An aspartate in a surface loop of the target, a bacterial uracil-DNA glycosylase-like domain-containing protein, formed the focus of the antibody's heavy-chain contacts, while the light chain lay across neighbouring helices. Every structure and binding outcome described here came from prediction, and none from experiment.

The target sequence was: MPTYQPDILAPGLDVVFCGINPALTAQADGYNFSSPTNRFWTAIYRAGFTDRQLAPSEERTLLDYGCGITAVVARPTSAAHEVSNVEIRQSLSAFDTKMRNIAPGTLAFLGKPAISVALGTNSVGWGLQRDTVADAAAWVLPNPSGRNQRFTLEALVAAYAELYDYVAMNRSR

The starting antibody Fv was: VH: QVQLQQWGAGLLKPSETLSLTCAVYGGSFKGHKDSWIRQPPGKGLEWIGEITHDGGTNYNPSLKSRVTMSVDTSKNQFSLKVSSVTAADTAVYFCARFPSGQSDEDVWGKGTTVTVSS VL: QSVLTQPPSASGTPGQRVSISCSGSSSNIGIRLVWWYQQLPGTAPKLLIFDNNVRPSGVPDRFSGSKSGTSASLAISGLRSEDEADYYCAARDLITLAIVFGTGTKVTVL

Folding the sequences together gives this model.
């Protein structure tokens, strides 16, 4: 099996989407968000980040849209809740260094757990955060996993569209 | 800079199929969405649909059953067909590219007058 | 049939300020960016404002846009005779992904 490479990164991206950790399906398939029930590729397409819905196997094309993918924790699991806050905390120094080297405009966290640990609070809201992370704007998005039943597809897309419009407005200035 | 040039038949009888073509010059077709818009005489603008270089389409729901768009990537052209036309389809038809994350520019063709006889 | 509602007309004398409203819904203007177009008689529309309030290069600063809730507004300060045109707002719909235009406003300079 080819080596799974979770990071889709280049210097100076507009947005880097930050998961907690890779899924076991992504490790097996070799691509991020590869599960058929994951809504990431649909959400970023409908929000406007890509002009068409990319297949997981096309993930490196995301760089052409000014977007990237990374994870805070490298260890793959079947569910994100299997990653403890301790493991997240132990990974933050390396994550911070990596993101400072990339210097993206915005880090978009896919769910609250990783950003909650990074900011040291249980009360993280959706959307733009007051504090930066690795000198980038920090944004909190709903987790796109099909297991996240708190967000319908339409509500998920609305949240991703808010980020897209924020990023687009900053580029235009 | 990107330019759009459009052509097609201007006079139709009821029930015929409207067919228009738009060519993209001076820029990339890949990574962009290109649209058709129409404007009946004395009335407002109505978006018909959009297409990408791989042939993906999104249509105005009110027209979806009669509209087909296609792309010829070798010629950097995209086309519109509207089936079963009536007098209500009489309009000036424009091709256009709107601002996106890929470009701040807004580009329109000059328009093609299509008249459906009564 | 348009989803974005504009007044059918607006007027002013040279030097006055004219404002054009654009009313939409939570699935378009409420969540997405707004564009404005100027259309002179017999021509294709030209982009006047994009991303709610940004002027493209070459558009005079007397044109300004704003957005609040599910409504947007275009303002023309220092009205001039060449501003006599039709004006359209536009936004994408989050659900259908369609571009929705406003009903249009004819601006007359008295």
């Amino acid at each position: 099996m080819p080596t799974y490479q979770p990071d889709i990164l280049a210097p100076g991206l507009d947005v880097v989407f930050c998961g907690i950790n890779p899924a076991l399906t992504a490790q097996a398939d070799g691509y991020n968000f590869s599960s058929p029930t994951n809504r990431f590729w649909t959400a970023i397409y409908r929000a406007g980040f890509t002009d068409r819905q990319l297949a997981p196997s096309e993930e490196r094309t995301l760089l052409d849209y000014g977007c990237g993918i990374t994870a805070v924790v490298a260890r793959p699991t079947s569910a994100a809740h299997e990653v403890s806050n301790v493991e997240i905390r132990q990974s933050l120094s390396a994550f911070d260094t990596k993101m400072r080297n990339i210097a993206p405009g915005t880090l978009a966290f896919l769910g609250k757990p990783a950003i909650s640990v990074a900011l040291g609070t249980n009360s993280v809201g959706w959307g733009l955060q007051r504090d930066t992370v690795a000198d980038a704007a920090a944004w909190v998005l709903p987790n796109p996993s099909g297991r996240n039943q708190r967000f319908t597809l339409e509500a998920l897309v609305a949240a991703y569209a808010e980020l897209y419009d924020y990023v687009a407005m900053n580029r235009s200035r | 800079q990107v330019q759009l040039q459009q052509w097609g038949a201007g006079l139709l009888k009821p029930s015929e199929t409207l067919s228009l073509t738009c060519a993209v010059y001076g820029g990339s077709f890949k990574g962009h969405k290109d649209s058709w818009i129409r404007q009946p005489p004395g009335k407002g603008l109505e978006w018909i649909g959009e297409i990408t270089h791989d042939g993906g389409t999104n249509y105005n729901p009110s027209l979806k059953s009669r509209v087909t768009m296609s792309v010829d990537t070798s010629k950097n052209q995209f086309s519109l067909k509207v089936s079963s036309v009536t007098a209500a389809d009489t309009a000036v038809y424009f091709c256009a590219r709107f601002p996106s994350g890929q470009s701040d520019e807004d580009v329109w063709g000059k328009g093609t007058t299509v008249t459906v006889s009564s | 049939q348009s989803v974005l509602t504009q007044p059918p007309s607006a007027s002013g004398t040279p030097g006055q300020r004219v404002s054009i409203s654009c009313s939409g819904s939570s699935s378009n203007i409420g969540i997405r960016l707004v564009w404005w177009y100027q259309q002179l008689p017999g021509t294709a529309p030209k982009l006047l404002i994009f991303d709610n309030n940004v002027r493209p290069s070459g558009v005079p600063d007397r044109f300004s846009g704003s957005k609040s809730g599910t409504s947007a507004s275009l303002a023309i300060s220092g009205l001039r005779s060449e501003d006599e045109a039709d004006y359209y707002c536009a936004a994408r719909d989050l659900i259908t992904l369609a571009i929705v235009f406003g009903t249009g406003t004819k601006v007359t300079v008295l």

Residues were numbered sequentially along each chain, without an antibody numbering scheme. The aspartate, target Asp51, met CDR-H1 and CDR-H2 of the starting design, which served as the first lead.

## Light-chain Leu97 to Tyr

Mutating light-chain Leu97 to Tyr reduced predicted binding. This CDR-L3 leucine had rested against target Tyr45 and Arg46, where a larger aromatic ring may have fitted poorly. The variant could not be placed reliably, so its own contacts were unknown.

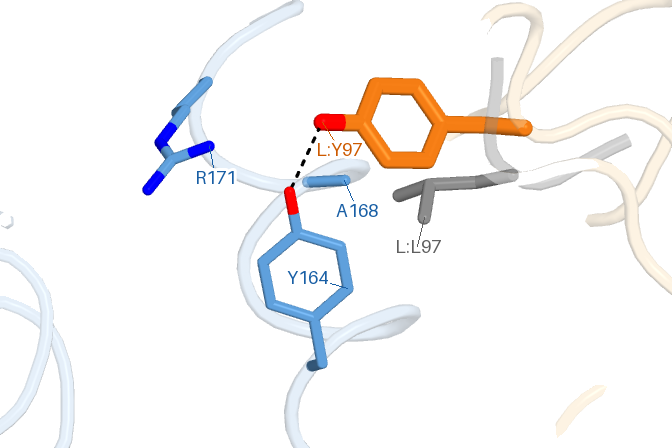
Light-chain Leu97 (gray) to Tyr (orange), with the old binder laid onto the new pose and target Tyr164, Ala168 and Arg171 in blue. These views use one predicted model apiece and draw its polar contacts as dashes; the text counts only contacts that most of the models share.

## Light-chain Asp51 to Thr

Light-chain Asp51 to Thr, in CDR-L2, was predicted to be very harmful. The aspartate had hydrogen-bonded to target Ser172, and threonine gave no dependable complex. That contact alone did not explain so large a loss.

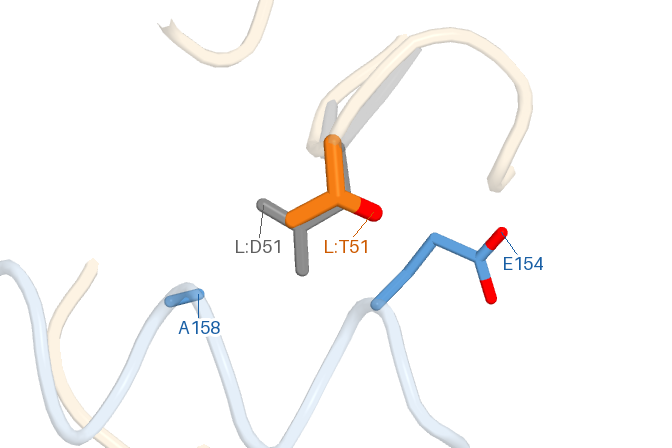
Light-chain Asp51 to Thr, overlaid in the new pose, with target Glu154 and Ala158.

## Light-chain Arg32 to Tyr

The light-chain Arg32 to Tyr variant greatly underperformed in silico. From CDR-L1, arginine had formed a salt bridge with target Asp165, lain against Ala161 and hydrogen-bonded to the Ala47 backbone. Tyrosine lacks the positive charge, which probably contributed to the uncertain docking.

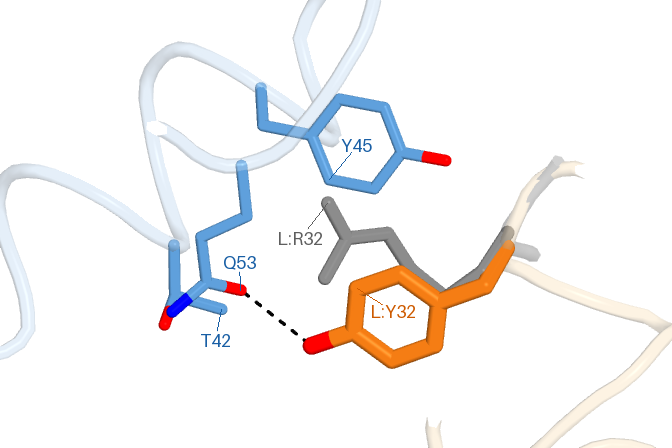
Light-chain Arg32 to Tyr, overlaid in the new pose, with target Thr42, Tyr45 and Gln53.

## Heavy-chain Gly101 to Glu

Heavy-chain Gly101 to Glu sharply reduced predicted binding. The CDR-H3 glycine had made a backbone hydrogen bond to target Tyr164, whereas the variant had no well-defined binding mode. A carboxylate may have been costly to bury beside that aromatic residue.

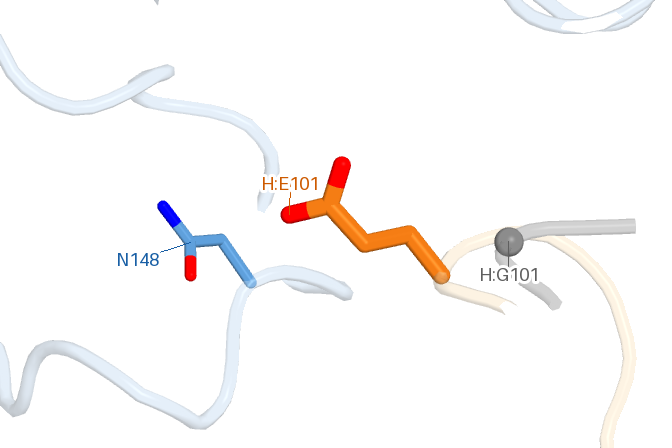
Heavy-chain Gly101 to Glu, overlaid in the new pose, with target Asn148.

## Heavy-chain Thr52 to His

Changing heavy-chain Thr52 to His was predicted to do considerable harm. The compact CDR-H2 threonine had sat against target Asp51. An imidazole ring plausibly crowded this spot, although the model was too uncertain to show it.

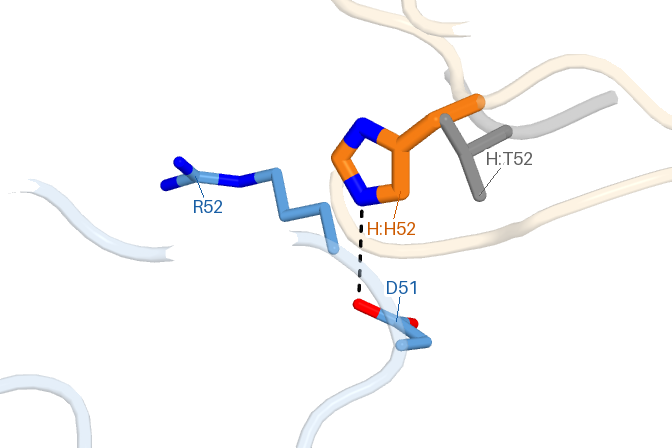
Heavy-chain Thr52 to His, with target Asp51 and Arg52.

## Light-chain Leu33 to Lys

With light-chain Leu33 to Lys, predicted binding was much reduced. The CDR-L1 leucine had packed against target Asp165 and Met169. Lysine yielded no credible placement despite the nearby acid, suggesting that nonpolar packing mattered more here than added charge.

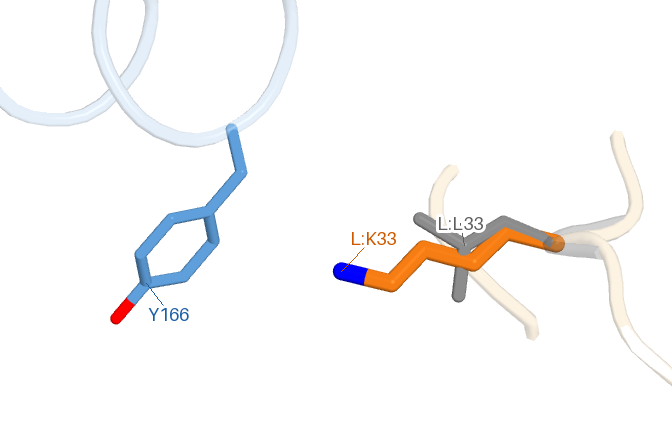
Light-chain Leu33 to Lys, overlaid in the new pose, with target Tyr166.

## Light-chain Ile95 to Asn

Light-chain Ile95 to Asn underperformed the current lead in silico by a wide margin, leaving the docking unresolved. The CDR-L3 isoleucine had made a backbone hydrogen bond to target Arg46. Asparagine could in principle do the same, so lost hydrophobic bulk or an altered loop shape seemed the likelier cause.

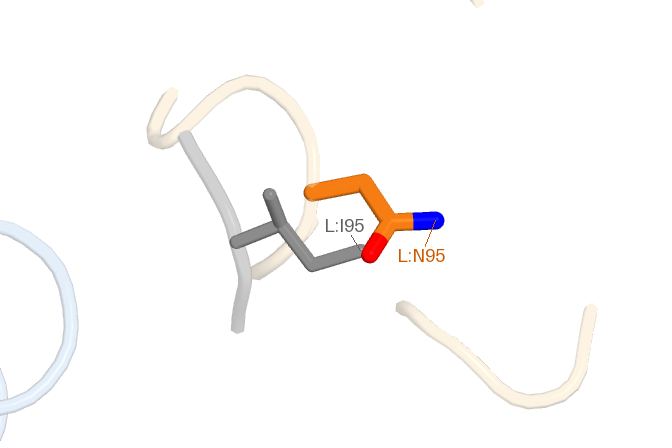
Light-chain Ile95 to Asn, overlaid in the new pose.

## Heavy-chain Gly56 to Thr

Heavy-chain Gly56 to Thr greatly improved predicted binding, and this variant became the current lead. Glycine had made no consistent target contact, and threonine only grazed target Tyr45 and Arg52. Such light contact hardly explained the gain, though replacing a flexible glycine may have steadied CDR-H2.

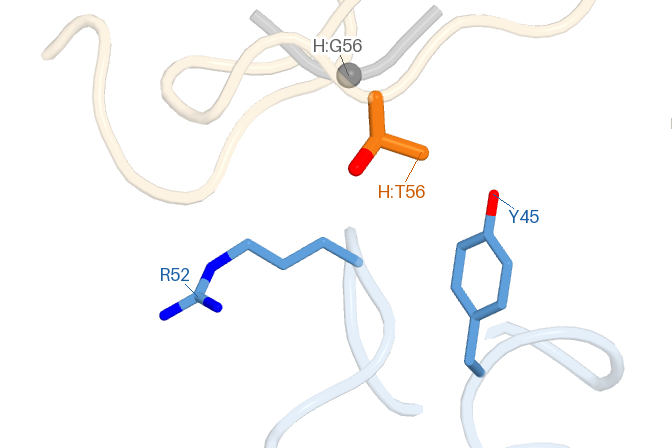
Heavy-chain Gly56 to Thr, with target Tyr45 and Arg52.

## Light-chain Val54 to Lys

Light-chain Val54 to Lys was predicted to be helpful and was carried forward. The CDR-L2 valine had leaned on target Ser172. Lysine instead lay along target Met169 and hydrogen-bonded to the backbone of Ala168, Met169 and Arg171. Carbonyls left exposed at the end of a helix suit an ammonium group, which probably accounted for the benefit. The bond from light-chain Asp51 to target Ser172 disappeared and so appeared dispensable.

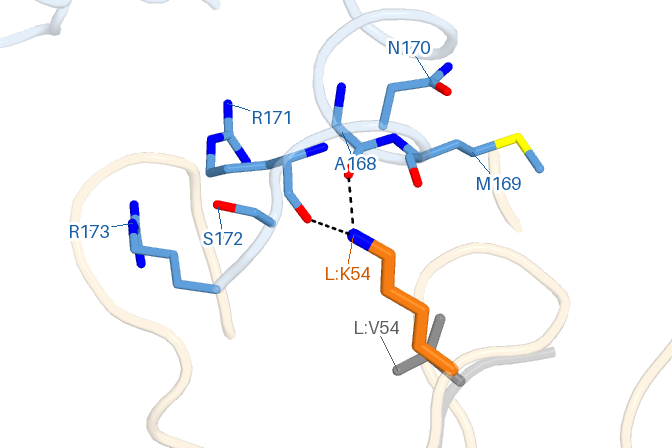
Light-chain Val54 to Lys, with target residues Ala168 through Arg173.

## Light-chain Asp51 to Phe and Leu97 to Asp

Combining light-chain Asp51 to Phe with light-chain Leu97 to Asp strongly reduced predicted binding. In the current lead, the aspartate had skimmed target Ala168 and Met169, while the leucine covered target Tyr45 and Arg46. No reliable complex emerged, and either added bulk or lost packing could have been responsible.

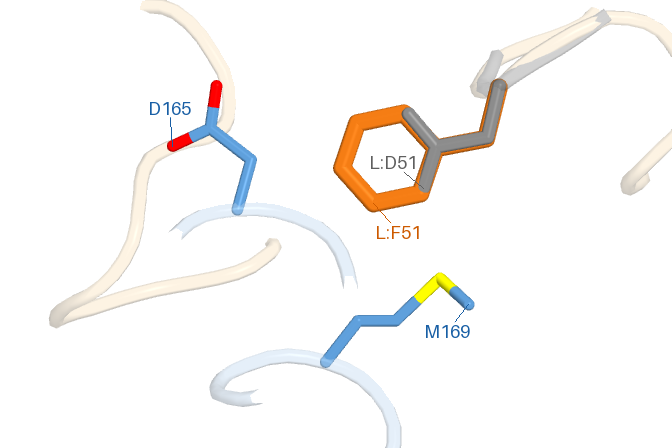
Light-chain Asp51 to Phe, overlaid in the new pose, with target Asp165 and Met169.

## Light-chain Asp51 to Ser and Asn52 to Phe

The variant pairing light-chain Asp51 to Ser with light-chain Asn52 to Phe severely underperformed in silico and had no settled placement. Both original residues had only brushed the target around Met169, so their contacts offered little explanation. Either mutation might have disturbed the shape of CDR-L2.

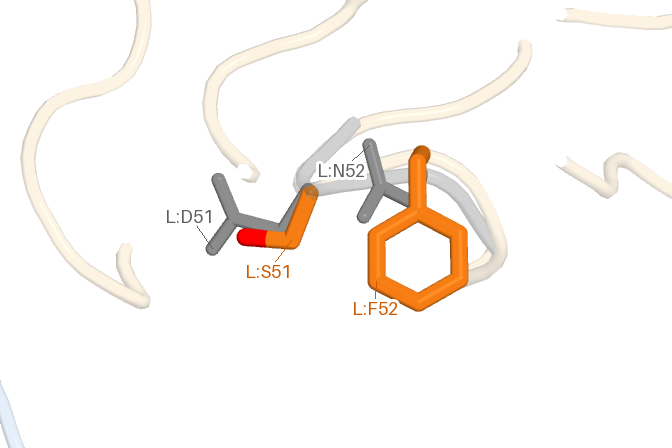
Light-chain Asp51 to Ser and Asn52 to Phe, overlaid in the new pose.

## Heavy-chain Asp54 to Lys

Heavy-chain Asp54 to Lys was predicted to be highly harmful. The CDR-H2 aspartate had packed against target Arg52 and formed a salt bridge with it. Reversing the charge presumably turned attraction into repulsion, and the antibody no longer docked convincingly.

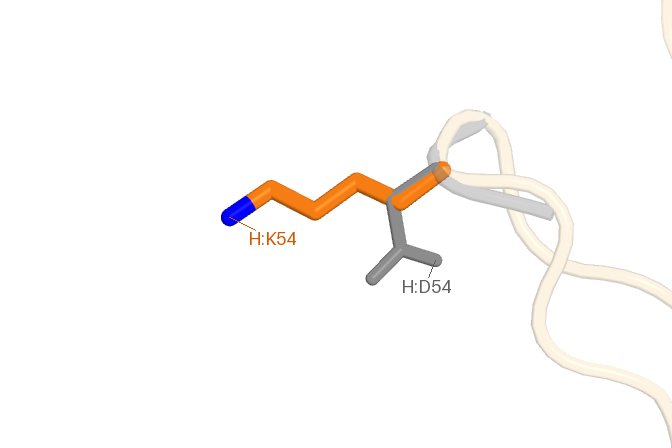
Heavy-chain Asp54 to Lys, overlaid in the new pose.

## Light-chain Leu94 to Met and Leu97 to Phe

Together, light-chain Leu94 to Met and Leu97 to Phe greatly reduced predicted binding. The first leucine had contacted target Val157 and Ala158, and the second target Tyr45 and Arg46. Both replacements were hydrophobic, yet the complex became uncertain, hinting that shape mattered at one or both positions.

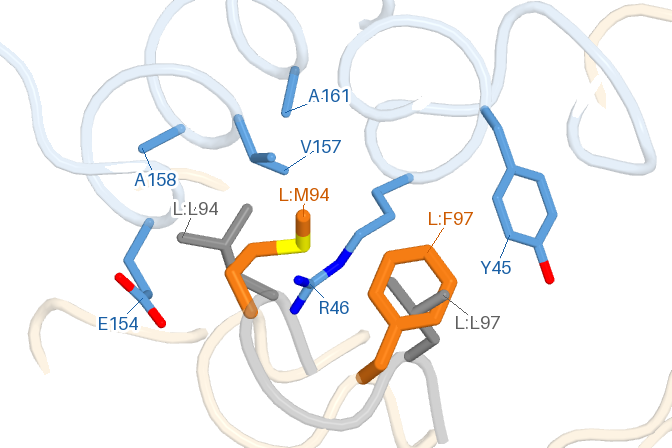
Light-chain Leu94 to Met and Leu97 to Phe, with target Tyr45, Arg46, Val157 and Ala158.

## Heavy-chain Asp34 to Trp and Gly101 to Leu

The variant carrying heavy-chain Asp34 to Trp and Gly101 to Leu outperformed the current lead in silico, and both mutations were kept. Position 34, in CDR-H1, made no persistent target contact before or after. The glycine's backbone hydrogen bond had by then shifted to target Arg173. Leucine instead nestled among target Phe49, Tyr164, Val167, Ala168 and Arg171, with backbone hydrogen bonds to Tyr164 and Arg171.

Nearby, heavy-chain Ser100 gained a backbone hydrogen bond to target Arg171, and heavy-chain Gln102 bonded to the backbone of target Tyr65. Filling a largely nonpolar pocket would explain why leucine fared differently from glutamate, but its effect was not separated from that of the tryptophan.

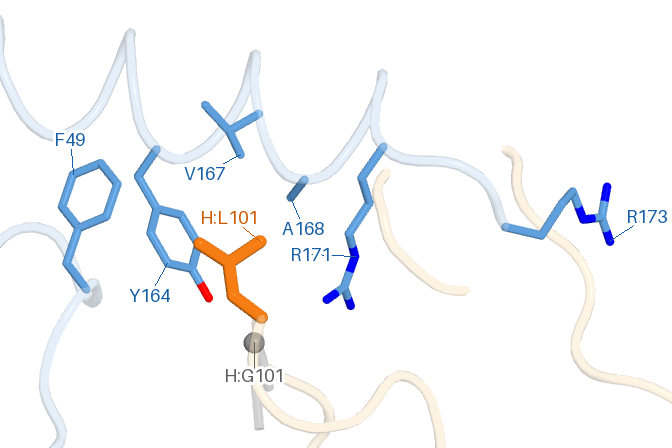
Heavy-chain Gly101 to Leu, with target Phe49, Tyr164, Val167, Ala168, Arg171 and Arg173.

## Light-chain Ile95 to Trp

Light-chain Ile95 to Trp left predicted binding essentially unchanged and was not retained. Both residues made the backbone hydrogen bond to target Arg46 and rested on target Glu154. Set beside the asparagine variant, this suggested that the position tolerated extra size if the side chain stayed hydrophobic.

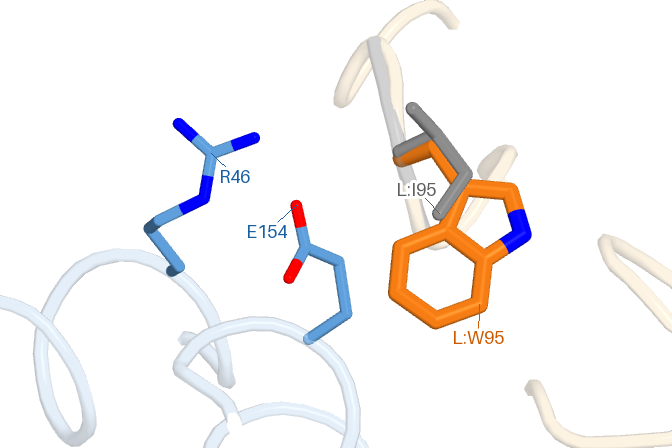
Light-chain Ile95 to Trp, with target Arg46 and Glu154.

## The final design and the target's preferences

The best design combined heavy-chain Asp34 to Trp, Gly56 to Thr and Gly101 to Leu with light-chain Val54 to Lys. Its interface was confidently modelled, and its predicted binding was greatly improved over the start.

Its sequence was: VH: QVQLQQWGAGLLKPSETLSLTCAVYGGSFKGHKWSWIRQPPGKGLEWIGEITHDGTTNYNPSLKSRVTMSVDTSKNQFSLKVSSVTAADTAVYFCARFPSLQSDEDVWGKGTTVTVSS VL: QSVLTQPPSASGTPGQRVSISCSGSSSNIGIRLVWWYQQLPGTAPKLLIFDNNKRPSGVPDRFSGSKSGTSASLAISGLRSEDEADYYCAARDLITLAIVFGTGTKVTVL

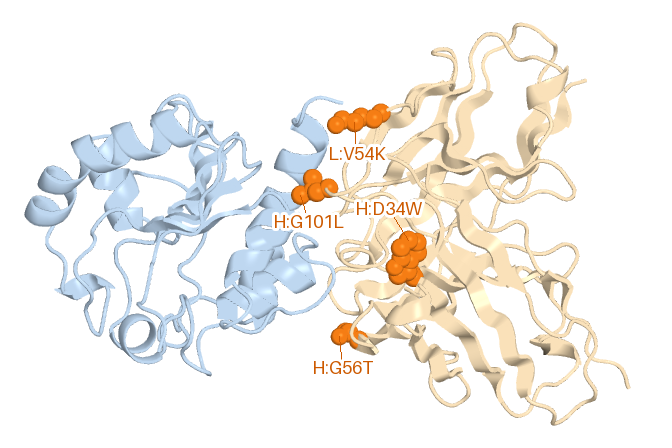
The final complex, with the target pale blue, the binder pale orange and side chains differing from the start as orange spheres.

On the heavy chain, the predictions favored a compact residue at 52 against target Asp51, an acid at 54 opposite target Arg52, and threonine over glycine at 56. They also favored heavy-chain Leu101, tested only alongside Trp34, in the pocket around target Phe49 and Tyr164.

On the light chain, they favored Arg32 facing target Asp165, lysine at 54 beside the helix end, and retention of aspartate at 51. Light-chain leucines at 33, 94 and 97 and a hydrophobic residue at 95 supplied the packing. The predictions argued against breaking either salt bridge, introducing charge at heavy-chain 101 or light-chain 33, placing rings at heavy-chain 52 or light-chain 97, and using a small polar residue at light-chain 95.